Mutations in a minibinder against bacterial RNA 2',3'-cyclic phosphodiesterase

The target, RNA 2',3'-cyclic phosphodiesterase: MIRSFLAIELPEAIRRKIEEVQKDLRISHADVRWVNPENIHLTLKFFGNIDEARIDPIVKSLEGTIGATSPFSLLIRGMGSFPHLKKPRVIWMGLQEGKQDLVALQRQIDGELKKIGLEPEGRDFHPHLTLGRVKSNRAIDELIGRMERYREEGFGDFRVERIVLFKSDLKPSGPIYTRMREMWLGGL

The starting binder: MFNEDFFNALFNYFYRRNQSEEESREEAKLLYNFFFNGSEEGDKLYDKYVDDEELQWILASFI

Predicted starting complex, target first:
């Protein structure tokens, strides 16, 4: 049994921009556990614990659909928080340009996986990038004030050219992600 | 305003792990309260599960 998920990796330029924004938000001195930029990705599907023998069937089910999808650009834009802007617990960046292409691809992936007995998600897909988790209300008003500066900010764009199937190993030191398979858009 | 769908998603997450309705309700209540009000106990619970991709996938549904 392995823990597995599908995701889009971020290019180095976007990771550096995220790191710059995290450093700026740290000036608030809020009590935040920041996500390591190297670990930030766009998750498309979480499989949970699956038999490793299912990896090849999953890849084979998706190759045609992913290969037939033209590469597209995603614009990372806007900042928000969950559950509320005034009570942030999860700080996130949103998507704008290309979000509809991403949502459409995710739905096609769900459709293909259903054909091999993997039930589609019953919940809406809301793609975003998690930057950090707020642990307490220390300096929360200063944090909120700094986040407001980014509400409509653009953080860069990149082309989505491949989908990666990851293995996740949860260690005391944090998750370790291993690329199991790569599937390229526009590869027919 | 109480978000029943979010609470139920948390309950089901914990129920898959402990198979106990009582424990799952208490953990879901604690984590729900952490997200909306903050608490040291809720933060400790969240720290235990924060690296679990399943929990992060659930949270993503409510962004």

Every structure and binding effect described here is predicted by computation, not measured.

1. The first variant carries S61→L in helix 4 of the binder, where serine rests against target R123 and hydrogen-bonds to it. In silico, the mutation should lower affinity relative to the starting design, which remains the running best. Leucine finds no steady partner, the binder shifts, and its F6, F35 and F36 lose contacts with target F82, R89 and K87, respectively. A small polar side chain here probably helps seat the whole binder.

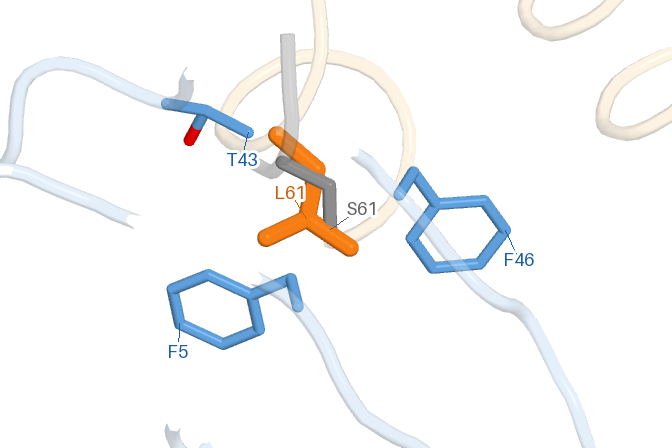
S61→L near target F5, T43 and F46, with the old binder laid onto the new pose (old side chain gray, new orange, target residues blue). In every panel, a dashed line is a polar contact in that particular model; the text goes by what most predictions agree on, which may be fewer bonds.

2. E53→I replaces a helix 4 glutamate that forms a salt bridge with target R3, touches target F46 and Y177, and hydrogen-bonds to target S168 and Y177. Following this mutation, the target is predicted to be bound better, and the variant becomes the running best. Isoleucine lies against target F5 and F46, while binder E54 takes over the bridge to R3 and binder D47 loses one to target R33. The aromatic patch appears to prefer a hydrocarbon neighbour to a carboxylate, which is costly to strip of water.

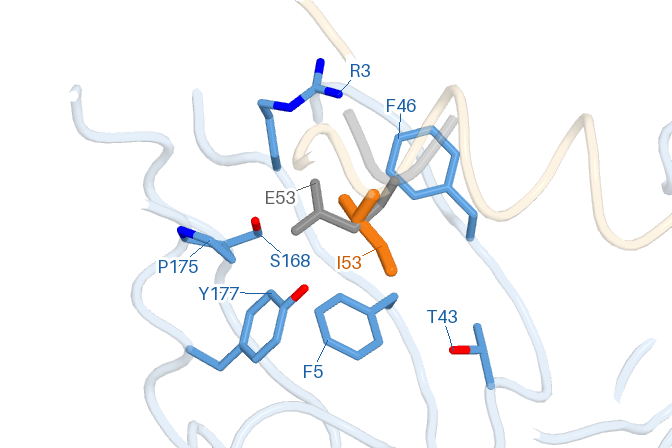
E53→I among target R3, F5, F46, S168 and Y177.

3. D43→E lengthens an acidic side chain in helix 3 that lies against target K135. The result is likely a far better binder than the running best, and the mutation is kept. Glutamate meets target S136 instead. Elsewhere, binder I53 reaches target R3 and binder L59 reaches target V90, while binder I63 leaves target F82. The extra reach may let the interface settle, though these modest changes do not fully explain so large a gain.

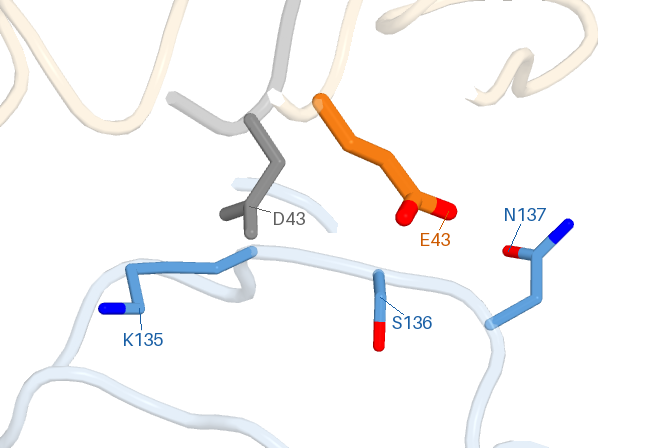
D43→E beside target K135, S136 and N137.

4. V50→S alters the loop before helix 4, where valine nestles against target R33 and R133. Swapped into the running best, serine is predicted to impair binding severely, so valine stays. Serine only grazes the arginines, and binder I53 loses target R3, although binder I63 regains target F82. Arginine has a hydrocarbon stem beneath its charged tip, and valine probably covers these stems as a smaller, polar residue cannot.

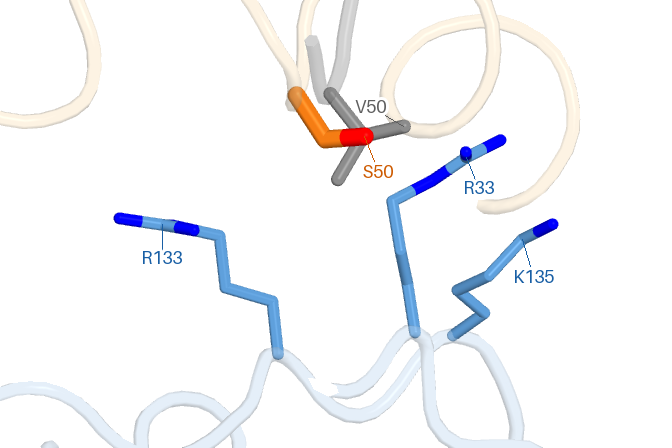
V50→S with target R33, R133 and K135.

5. Y46→F removes the hydroxyl from a helix 3 ring that leans on target R133 and K135. In silico, this should raise affinity, and the variant becomes the running best. Phenylalanine keeps both partners, while binder S61 gains a backbone hydrogen bond to target R123 and binder I63 returns to target F82. The ring seems to be the useful part, and the hydroxyl may carry a desolvation cost with no compensating bond.

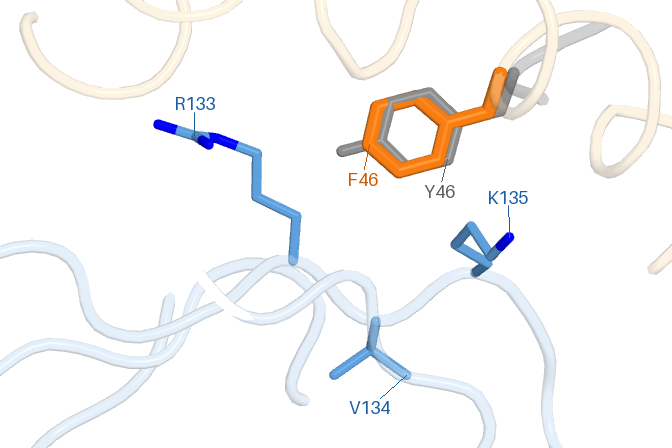
Y46→F against target R133, V134 and K135.

6. F34→Y adds a hydroxyl in helix 2, where phenylalanine touches target R89 and K135 and makes a backbone hydrogen bond to R89. Following the mutation, the target is expected to be bound worse than by the running best, which stands. Tyrosine preserves those contacts, touches target S136 and hydrogen-bonds to the target backbone at V134, K135 and S136. However, binder D5 loses a salt bridge to target R123, and binder F46 parts from K135. The new bonds may not repay the displaced water and the disturbance elsewhere.

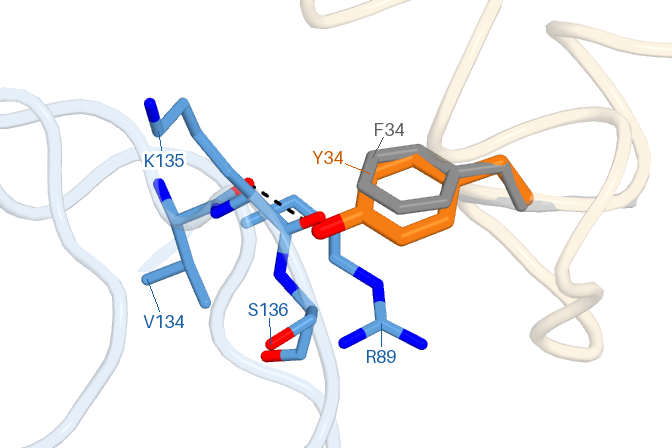
F34→Y with target R89, V134, K135 and S136.

7. F46→L exchanges the binder's helix 3 ring, still resting on target R133 and K135, for a branched aliphatic group. The model rates this a far poorer binder than the running best, and phenylalanine is retained. Leucine merely brushes target V134. Binder L59 loses target V90, and the salt bridge and backbone hydrogen bond to target R123 disappear. Since tyrosine and phenylalanine both reach the basic side chains, a ring's length and flat face probably matter more than hydrophobicity alone.

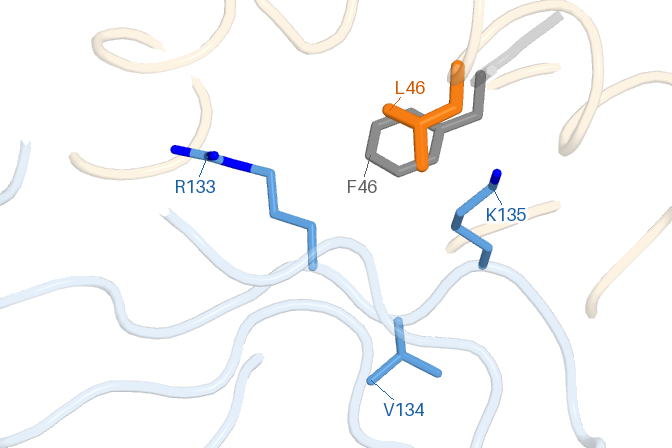
F46→L in the binder, beside target R133, V134 and K135.

8. F36→M changes a helix 2 residue that touches target F82 and P83 and makes a backbone hydrogen bond to target K87. Placed in the running best, methionine leaves predicted binding essentially unaltered and is not carried forward. It gives up F82 but keeps P83 and the backbone bond, suggesting that a flexible nonpolar chain can stand in for this ring.

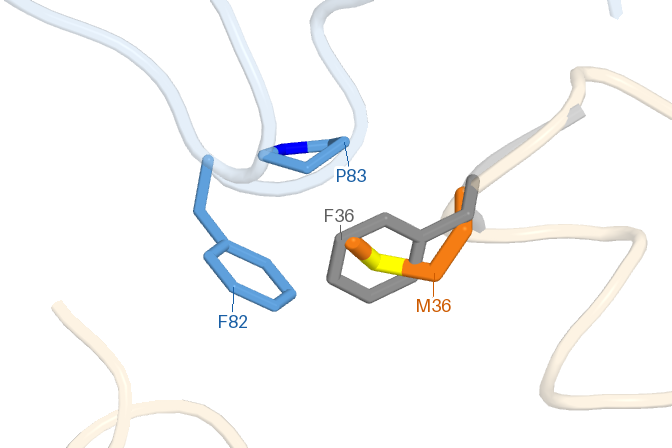
F36→M next to target F82 and P83.

9. F34→L removes the helix 2 ring that lies against target R89 and K135. In silico, this should lower affinity, and the running best is unchanged. Leucine maintains both the contact and the backbone hydrogen bond with R89 but no longer reaches K135. Taken with the tyrosine variant, this suggests that phenylalanine suits the site by spanning both residues without adding a polar group.

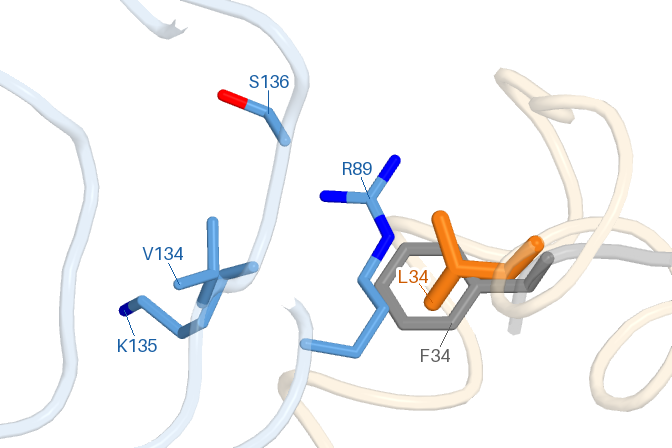
F34→L near target R89, V134, K135 and S136.

10. I63→V shortens the binder's last residue, which sits among target F82, V90, W92 and H128. After this mutation, the target is predicted to be bound about as well as by the running best, which keeps isoleucine. Valine holds only W92 and H128. At target R123, binder D5 loses its salt bridge and binder S61 trades a backbone hydrogen bond for a side-chain one. The remaining ring contacts may suffice to anchor the terminus.

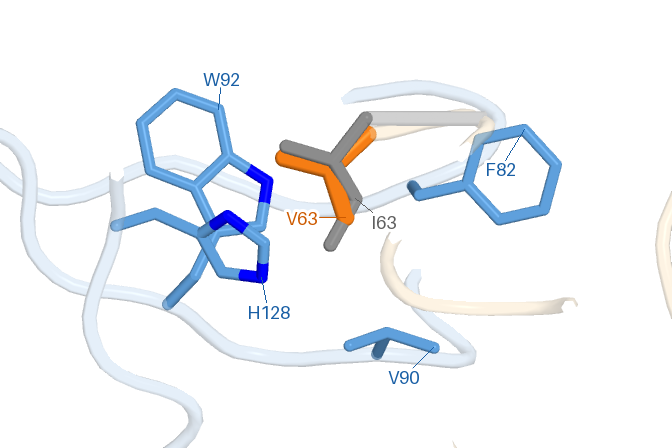
I63→V among target F82, V90, W92 and H128.

11. A60→T enlarges a helix 4 residue that only skims target H128. The variant is computed to be a much poorer binder than the running best and is set aside. Threonine makes fuller contact with H128 and binder W57 gains target K45, but binder S61 loses its backbone hydrogen bond to target R123. Threonine's branching is unfavourable in helices and may also crowd this spot, so closer contact need not mean a better fit.

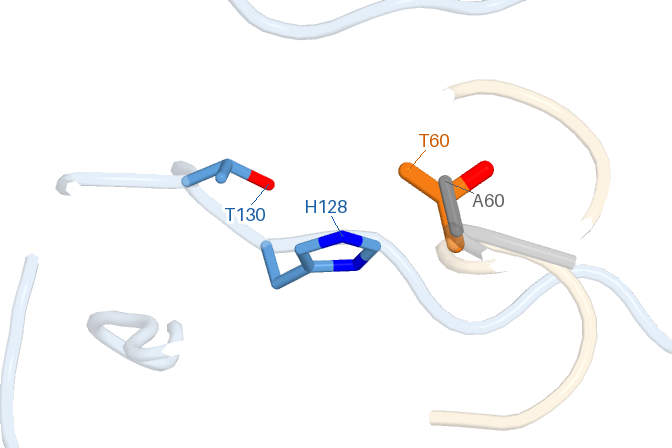
A60→T facing target H128 and T130.

12. D51→Q neutralizes a binder loop residue that forms a salt bridge with target R33. Introduced into the running best, the change sharply impairs predicted binding and is dropped. Glutamine lies against target R33 and P175 without pairing charges. Binder D47 picks up a bridge to R33, while binder D5 loses its bridge to target R123. A negative charge at position 51 itself seems important, since the substitute pairing does not rescue the variant.

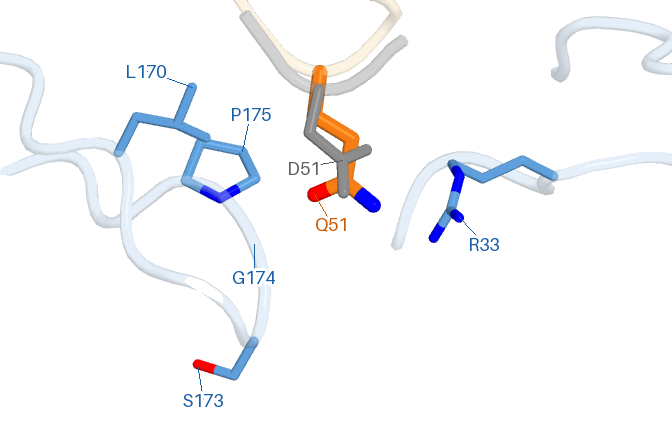
D51→Q with target R33, L170 and P175.

13. E54→I puts a hydrophobic side chain in helix 4, where glutamate touches target F46. In silico, this should lower affinity greatly, so glutamate stays. The variant cannot be placed reliably on the target, leaving its contacts unknown. One possibility is that the acid helps orient the binder near target R3, with which it pairs in an earlier variant.

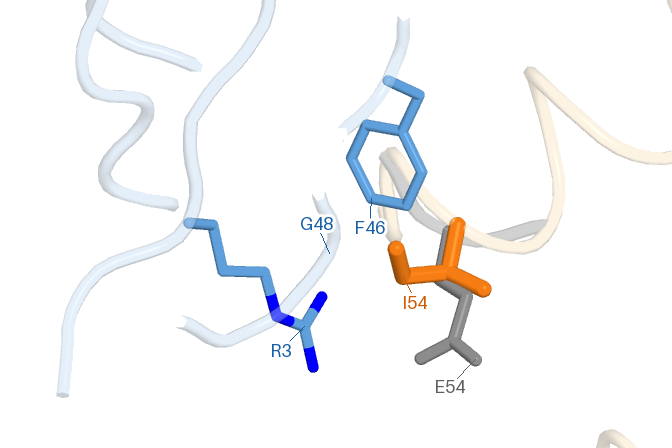
E54→I laid onto the earlier design's pose, near target R3, F46 and G48.

14. E54→K reverses the charge of the same binder glutamate beside target F46. Following this mutation, the target is expected to be bound far worse than by the running best, which again stands. The binder adopts a different pose, with lysine forming a salt bridge to target E121. As both a nonpolar and a positive replacement upset the pose, the negative charge probably contributes more than its direct contact suggests.

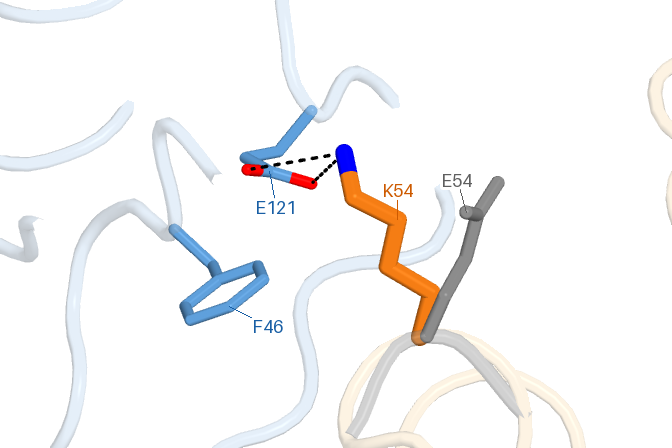
E54→K with target F46 and E121, the old binder laid onto the new pose.

15. G38→W adds a bulky side chain to a binder loop whose backbone hydrogen-bonds to target N137. Predicted binding is on par with the running best, and glycine is retained. Tryptophan spreads over target K87, P88, R89, N137 and I140 and hydrogen-bonds to N137, but binder F36 loses its backbone bond to K87. That loss, perhaps with strain in the loop, may cancel the value of the added surface.

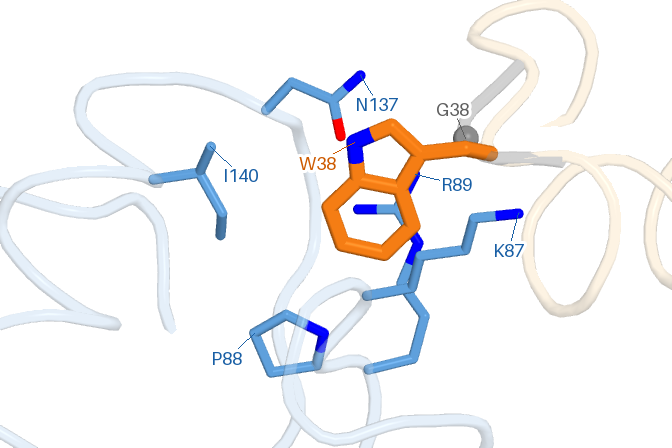
G38→W among target K87, P88, R89, N137 and I140.

16. F6→M replaces a helix 1 ring that meets target F82. Swapped into the running best, methionine is predicted to impair binding greatly and is not adopted. It still touches F82, but binder D5, I53 and L59 lose target R123, R3 and V90, respectively, even as binder W57 and S61 gain contacts. Such scattered changes suggest that the rigid ring also braces the binder's helices in a fitting arrangement.

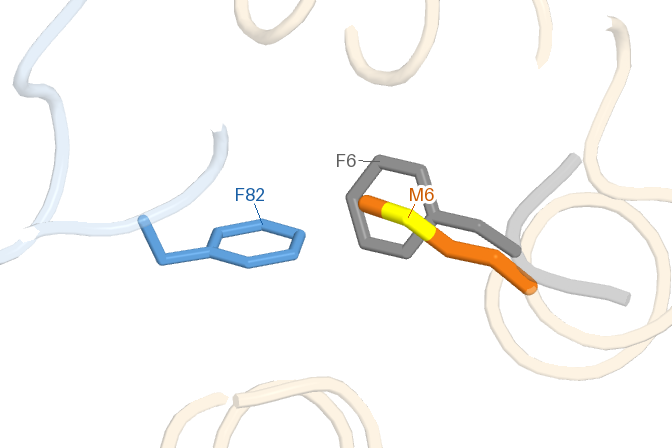
F6→M beside target F82.

The best design overall carries D43→E + Y46→F + E53→I. It is predicted to bind far better than the starting design, and its interface is modelled with confidence.

Its sequence: MFNEDFFNALFNYFYRRNQSEEESREEAKLLYNFFFNGSEEGEKLFDKYVDDIELQWILASFI

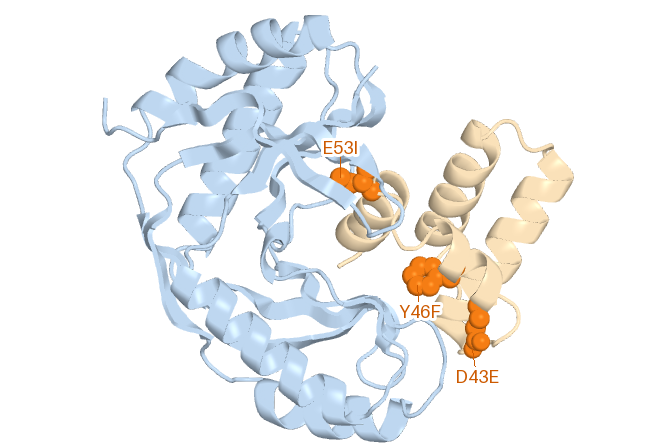
The whole final complex, with the target pale blue, the binder pale orange and the side chains that differ from the start as orange spheres.

The predictions favor a binder that covers this target's aromatic patches with nonpolar side chains: isoleucine at 53 against target F5 and F46, phenylalanine at 6 against target F82, and isoleucine or valine at 63 against target W92 and H128. The target's basic residues also appear to welcome nonpolar cover, best supplied by phenylalanine at binder positions 34 and 46 and valine at 50. Acids are favored at particular binder sites: glutamate at 43 beside target S136, aspartate at 51 opposite target R33, and glutamate at 54. Positions 60 and 61 fare best as the small alanine and serine.

Methionine at binder position 36 and tryptophan at 38 are tolerated without predicted gain. The changes to avoid, by these predictions, are removing the rings at 6, 34 or 46, adding hydroxyls at 34, 46 or 50, losing the negative charge at 51 or 54, and enlarging 60 or 61, even where the replacement offers new contacts.